# A helical minibinder against a bacterial PAS domain

The target is a PAS domain-containing protein from Actinomycetota: MAQARAQRNLILILARDLASRLATPVFVVDHEGTLVYFNEAAEPVLGRTYAETGELRAGEWATEWSPTDDEGRPIPLEDLPLGVAFREGRASHLPFRIVGGDRVARAIEATAFPLLIREDEIVGAIAVFWERPAERTADRWR

The starting binder has 80 residues: QIFTVDDLVDIAADIPEDDPLYRTLALFVALAAIAELDEKNKKKGSSKKAKKKHRKFQKKLLKALAENNPPKAIEIVAEN

The predicted pose of the binder on its target:
């Protein structure tokens, strides 16, 4: 039990360290789905600093940025990349739209990955994302 | 910086490729490699062309991980 907790803590510490070094936007959630960090590169895209945002529970961050598809339909937590990654233990990629804390609508694409240490143990999840042209019709992910 | 790319590759080499921890380590290898490339871009300055090339590299790595192919992601890092 103490070893498992220490291992979870180390993985999240490493995730935050790597995120802080990236010039690409990164968003980190813990084993409870709580937002525990997003890096400086994420701040212009999200329209807020992490310092002014702090930790957000899954239900809070899932709606905070008003995520929608390209037709303006809301995307629920279970269909967001972080929600899929956390719940299903698999990577998930999705282009979608957000409204930042600065009230600016942005089209982004995000890829989320579960942080796994054992088959049934997800320590958290990490999303890497960036702004995209809103009207792309071809999948450049290949 | 807690671990280098080489440190993470060495740690991953001791983990079976079908272990869930290997997938997490492969992700960290990819992120560490992207971070090193980001630092390299700062030193050289950033042209529009250089930024596009690095986004393609990032997407290639993240695609390999998303397709559940962590060994491919480590191979891509080693080749770069």
């Amino acid at each position: 039990m103490a070893q498992a907790r220490a291992q979870r803590n180390l993985i999240l510490i490493l995730a935050r360290d790597l995120a802080s070094r990236l010039a690409t936007p990164v968003f980190v959630v813990d084993h409870e789905g709580t937002l525990v960090y997003f890096n400086e590169a994420a701040e212009p895209v999200l329209g807020r600093t992490y310092a002014e945002t702090g930790e957000l529970r899954a239900g809070e961050w899932a709606t905070e940025w008003s995520p929608t598809d390209d037709e303006g339909r809301p995307i629920p937590l279970e269909d967001l990349p972080l929600g899929v990654a956390f719940r299903e233990g698999r990577a998930s990629h999705l282009p979608f739209r957000i409204v930042g804390g600065d009230r600016v609508a942005r089209a982004i694409e995000a890829t989320a990955f579960p942080l796994l240490i054992r088959e049934d143990e997800i320590v958290g999840a990490i999303a890497v994302f960036w702004e995209r042209p809103a009207e792309r019709t071809a999948d450049r992910w290949r | 910086q807690i671990f280098t790319v080489d440190d993470l590759v060495d740690i991953a080499a001791d983990i079976p490729e079908d272990d869930p921890l290997y997938r997490t380590l492969a992700l960290f290898v990819a992120l560490a490699a992207i971070a090193e490339l980001d630092e390299k871009n700062k030193k050289k300055g950033s042209s529009k062309k250089a930024k596009k090339k690095h986004r393609k590299f990032q997407k290639k790595l993240l695609k390999a991980l998303a397709e559940n192919n962590p060994p491919k992601a480590i191979e891509i890092v080693a080749e770069n």

The site is largely hydrophobic, formed by a target helix (Ile11, Leu14, Ala15, Leu18), the following loop (Leu22 to Thr24) and neighbouring strands (Phe113, Leu115, Val128, Trp130). The binder covers it mainly with its second and third helices. All structures and outcomes here are computed, not measured. Each mutant is compared with the parent, the best design so far.

## 1. L21N+L65A

Predicted binding is much weaker with L21N+L65A. Binder position 21 only grazes the target either way, and Ala65 still meets target Phe113. Elsewhere, binder Pro20 loses target Leu116, and binder Thr24 loses target Ile11 and Leu115. Removing the leucines may unsettle the helices, but their effects cannot be separated.

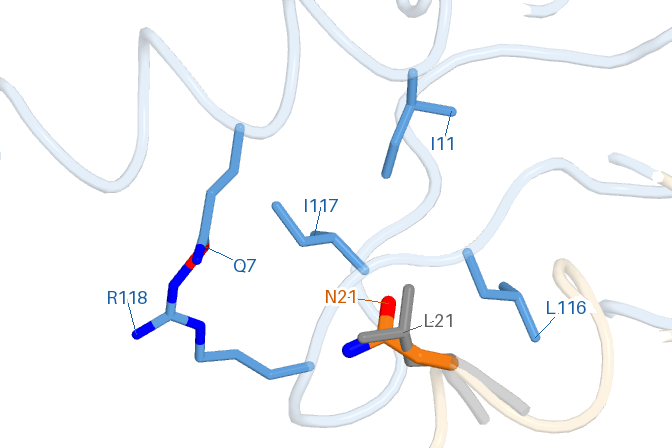
L21N near target Ile11, Leu116 and Ile117, with the old side chain gray, the new one orange and target residues blue. Here and below, any dashes link polar atoms that lie close in one sampled model; the text counts only contacts that most of the models share.

## 2. F28L+D38F+K59M

With F28L+D38F+K59M, the modelled interface deteriorates sharply. Binder Phe28 spans target Ile11, Leu14, Ala15, Leu18 and Leu115, whereas leucine reaches only Ala15 and Leu18. Phe38 cannot make the aspartate's hydrogen bond to the target Ala23 backbone, and Met59 gives up a salt bridge to target Glu109. Any of these losses could contribute.

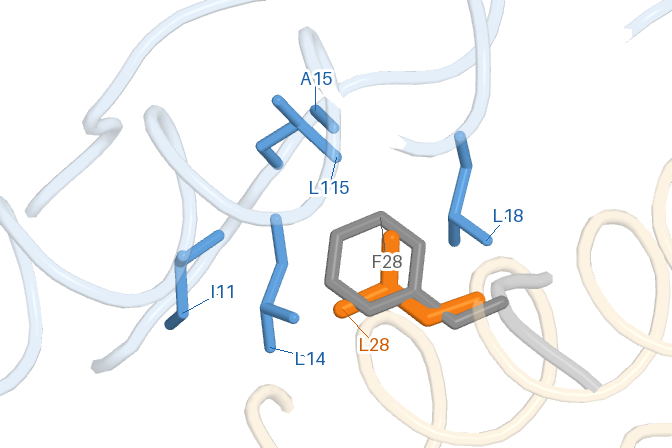
F28L among target Ile11, Leu14, Ala15, Leu18 and Leu115.

## 3. L8F+P20G+D38E

L8F+P20G+D38E is predicted to be helpful and becomes the parent. Binder Phe8 packs against target Leu14 and Leu18, where leucine had no steady contact. Gly20 trades the proline's packing for a backbone hydrogen bond to target Asp120. Glu38 keeps the bond to target Ala23 and adds one to target Thr24. The gain belongs to the set, and comes despite losing binder Lys59's salt bridge.

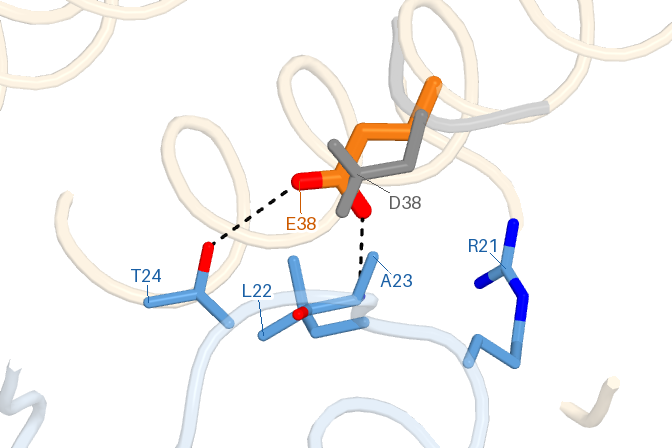
D38E beside target Leu22, Ala23 and Thr24.

## 4. I2M+T24I

I2M+T24I weakens predicted binding. Binder Ile24 adds hydrophobic packing but lacks the hydroxyl that bonds to the target Leu116 backbone, possibly leaving that polar group unsatisfied. Met2 meets target Arg21, abandoning the isoleucine's contacts with Leu14 and Asp17, and binder Phe8 also loses target Leu14.

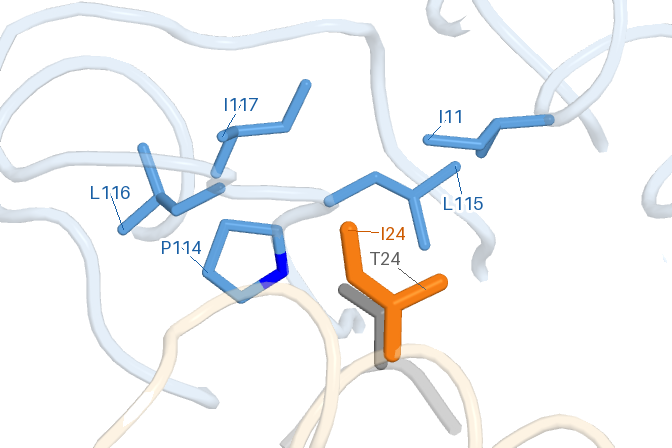
T24I near target Ile11, Leu115 and Leu116.

## 5. Q58M

The modelled interface improves with Q58M, which is carried forward. The binder's glutamine hydrogen-bonds to target Thr24, while methionine packs against both that residue and Trp130. A flexible nonpolar chain probably suits the edge of this aromatic patch better than an amide. Binder Glu38 also gains a bond to the target Thr24 backbone.

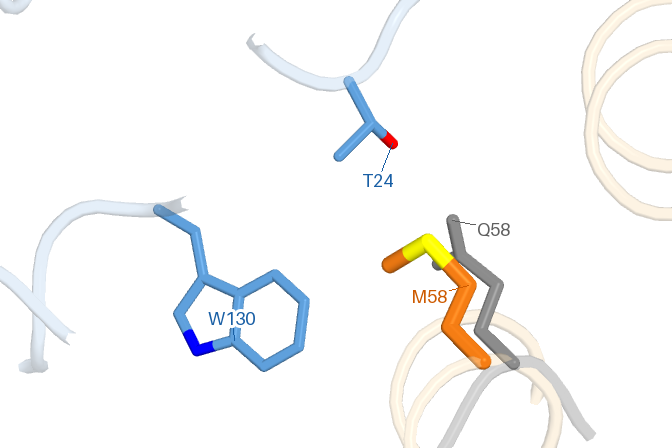
Q58M with target Thr24 and Trp130.

## 6. K63I

K63I is predicted to be harmful. Binder Lys63 lies against target Trp141, while isoleucine finds no lasting contact. Reach seems to matter more than hydrophobicity here, since lysine's long aliphatic stem can rest on an indole ring that a short, branched side chain misses.

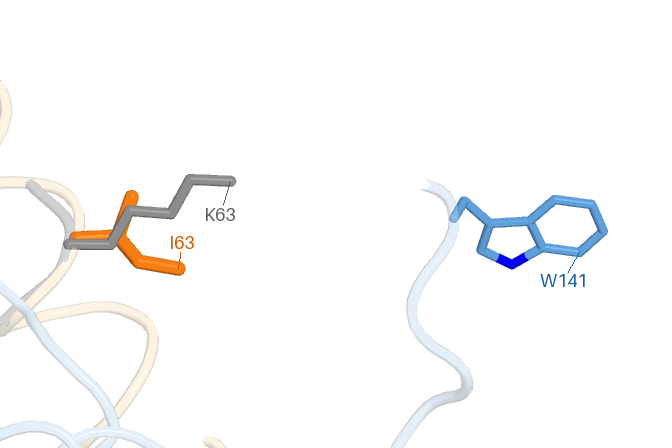
K63I near target Trp141.

## 7. F28Y+E38D

F28Y+E38D leaves predicted binding about the same, so the parent stays. Binder Tyr28 retains the ring's packing and adds a hydrogen bond to the target Ile11 backbone. The shorter Asp38 still bonds to target Ala23 but not to Thr24. The changes may offset each other, or both may matter little.

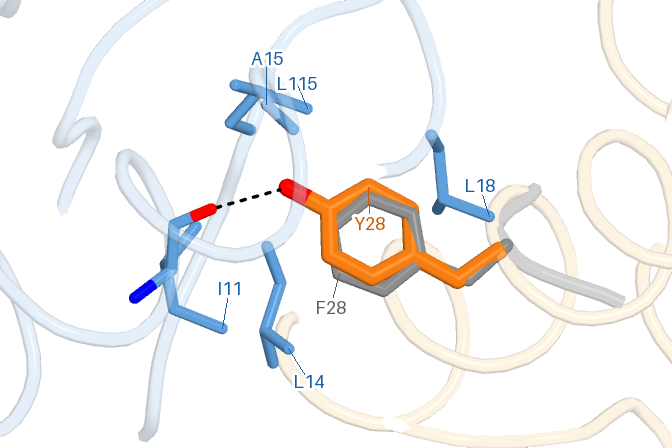
F28Y among target Ile11, Leu14, Ala15, Leu18 and Leu115.

## 8. L31W+A66N

The modelled interface deteriorates severely with L31W+A66N. No reliable bound arrangement emerges, so the new contacts are unknown. In the parent, binder Leu31 sits against target Leu22, and Ala66 just brushes the region around target Phe113. Tryptophan may be too bulky at 31, although the asparagine could share responsibility.

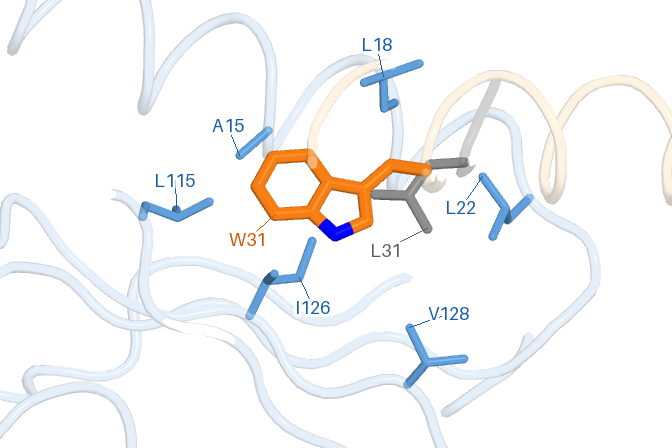
L31W laid onto the parent's pose, near target Leu18, Leu22, Leu115 and Val128.

## 9. F28Y+H54K

Predicted binding is stronger with F28Y+H54K, the new parent. Binder Tyr28 again bonds to the target Ile11 backbone, and Lys54 hydrogen-bonds to target Thr24, which histidine scarcely reaches. Since mutant 7 carries the tyrosine without a gain, the lysine may be important, but neither substitution is tested alone.

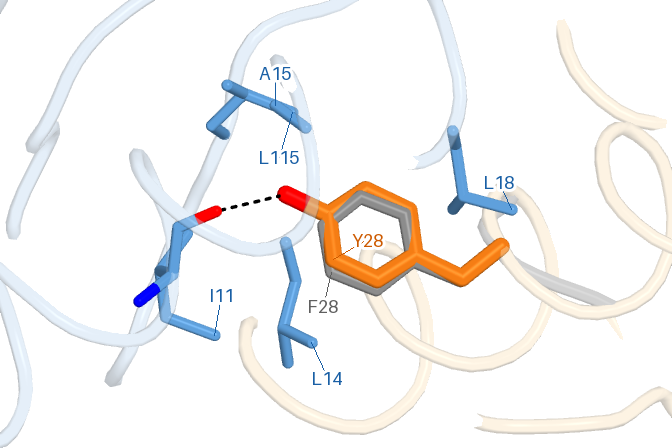
F28Y with target Ile11, Leu14, Ala15, Leu18 and Leu115.

## 10. M58Q+L62P

M58Q+L62P is predicted to be very harmful. Binder Leu62 nestles among target Phe113, Val128, Trp130 and Trp141; proline loses nearly all this packing and probably distorts the third helix. Gln58 undoes an earlier gain, and binder Lys54 and Lys63 also lose their target contacts.

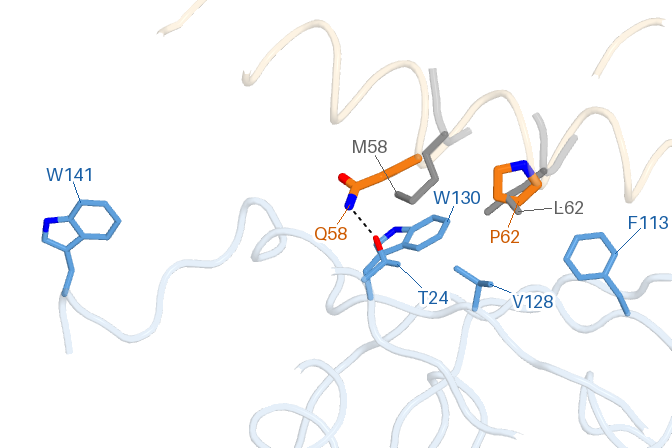
M58Q+L62P facing target Thr24, Phe113, Val128, Trp130 and Trp141.

## 11. D18N+S47T+A66F

D18N+S47T+A66F is predicted to be harmless but brings no gain, and is not kept. Binder loop positions 18 and 47 stay clear of the target. Phe66 packs against target Ala91, Ser92, His93 and Trp141, so there is room for a ring, though filling it apparently adds little.

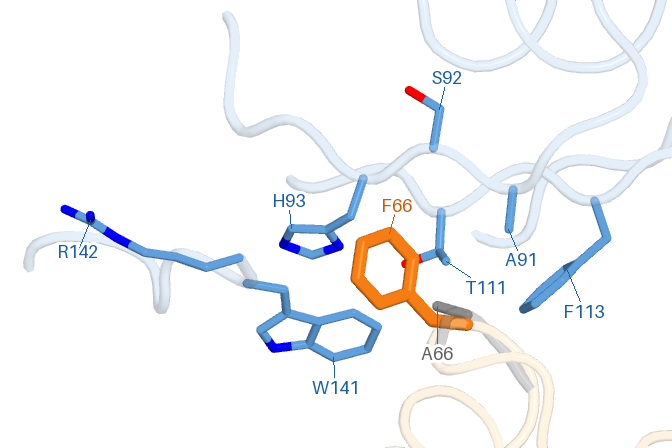
A66F beside target Ala91, Ser92, His93 and Trp141.

## 12. D19S

D19S gives weaker predicted binding. Both side chains only skim the target around Arg118 and Glu119, and binder Gly20 even gains a backbone bond to Arg118, so the contacts do not explain the result. The aspartate might stabilize the start of the second helix or offer a favorable charge near that arginine.

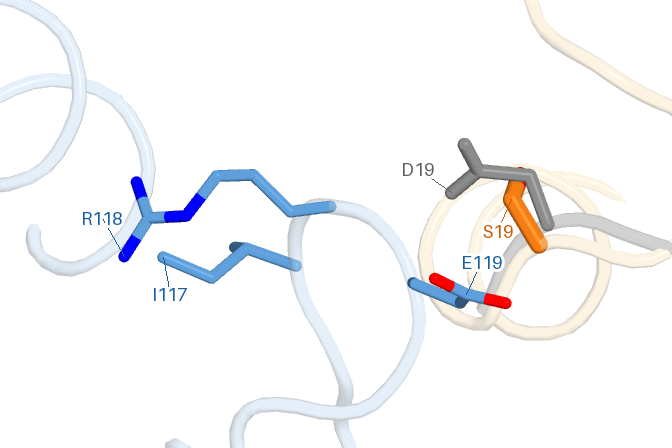
D19S near target Ile117, Arg118 and Glu119.

## 13. L25M+E38D

The modelled interface is about as good with L25M+E38D, and the parent stands. Binder Met25 makes only glancing contact with target Ile11. Asp38 loses target Leu22 and Thr24 but keeps the Ala23 backbone bond, which may be the more important interaction.

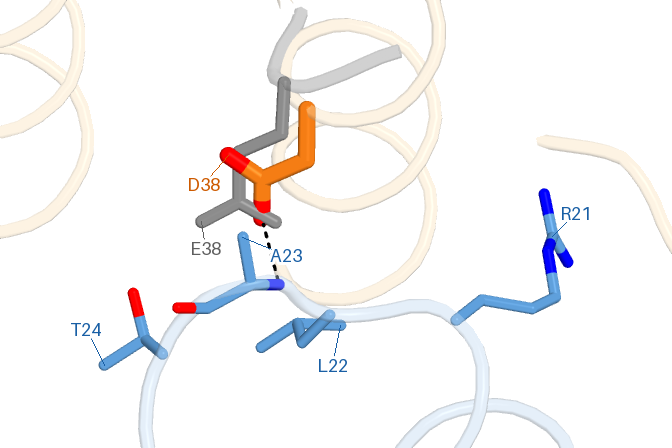
E38D beside target Leu22, Ala23 and Thr24.

## 14. D18N+L62I+A66F

Predicted binding is far weaker with D18N+L62I+A66F. Binder Ile62 retains target Phe113 and Trp141 and gains Thr111, but loses Val128 and Trp130. Asn18 makes no steady contact, and Phe66 packs much as in mutant 11. Both are tolerated there, so suspicion falls on the isoleucine.

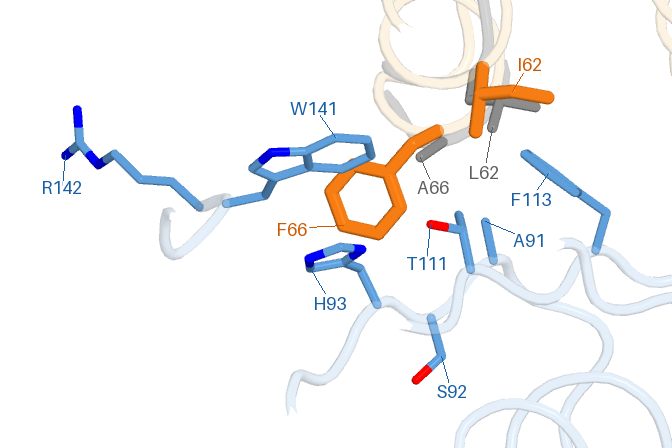
L62I+A66F near target His93, Thr111, Phe113 and Trp141.

## 15. L62I+A66F

L62I+A66F also makes the modelled interface much worse, so the loss does not require D18N. Binder Ile62 again misses target Val128 and Trp130, although Phe66 packs broadly. Isoleucine branches closer to the backbone than leucine and probably fits this recess poorly, but an unfavorable interplay with Phe66 remains possible.

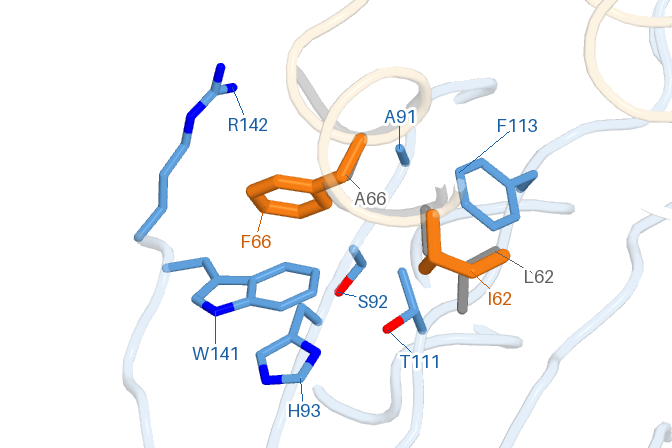
L62I+A66F with target Ala91, Thr111, Phe113, Trp141 and Arg142.

## 16. E38D

E38D alone leaves predicted binding essentially unchanged and is not adopted. Binder Asp38 keeps the target Ala23 backbone bond and drops those to Thr24, while binder Glu39 gains a salt bridge to target Arg21. Either acid appears to serve, which suggests that mutant 3 owes more to its other substitutions.

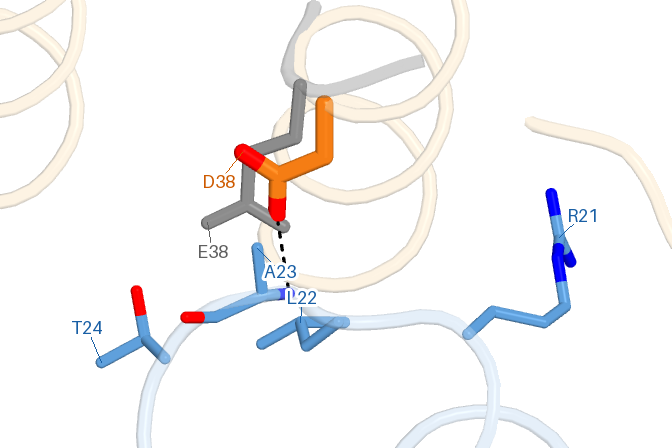
E38D near target Arg21, Leu22, Ala23 and Thr24.

## What the target wants

The best design is mutant 9, carrying L8F+P20G+F28Y+D38E+H54K+Q58M, with much stronger predicted binding than the start: QIFTVDDFVDIAADIPEDDGLYRTLALYVALAAIAELEEKNKKKGSSKKAKKKKRKFMKKLLKALAENNPPKAIEIVAEN

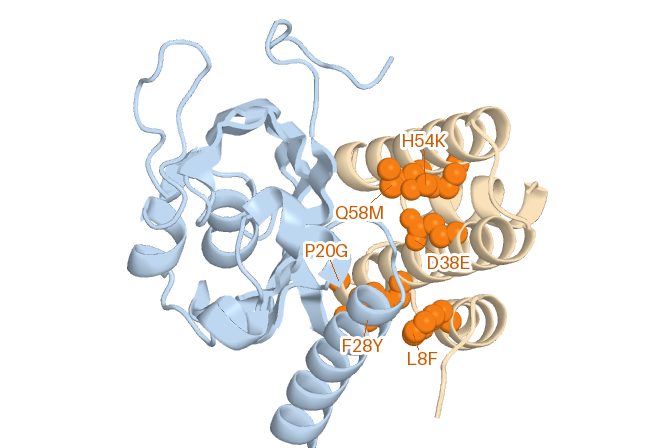
The final complex, with the target pale blue, the binder pale orange and side chains that differ from the start as orange spheres.

The predictions favor well-fitted hydrophobic packing in two areas. Against the target helix, they favor an aromatic ring at binder position 28, supported by Phe8 and Leu31. Against the strands, they favor binder Leu62 reaching target Val128 and Trp130, with methionine at 58 and Leu65 on target Phe113. The binder's long Lys63 suits target Trp141.

Around this packing, the favored designs offer polar partners: binder Thr24 for the target Leu116 backbone, either acid at 38 for the target Ala23 backbone, and binder Lys54 for target Thr24. Several of these preferences rest on combined substitutions and are tentative.

The clearest changes to avoid in the binder are isoleucine at 63 and serine at 19, each predicted to be harmful alone. Proline or isoleucine at 62, tryptophan at 31, leucine at 28 and removal of the leucines at 21 and 65 all accompany large predicted losses. Extra contact, as at 66, does not by itself ensure stronger predicted binding.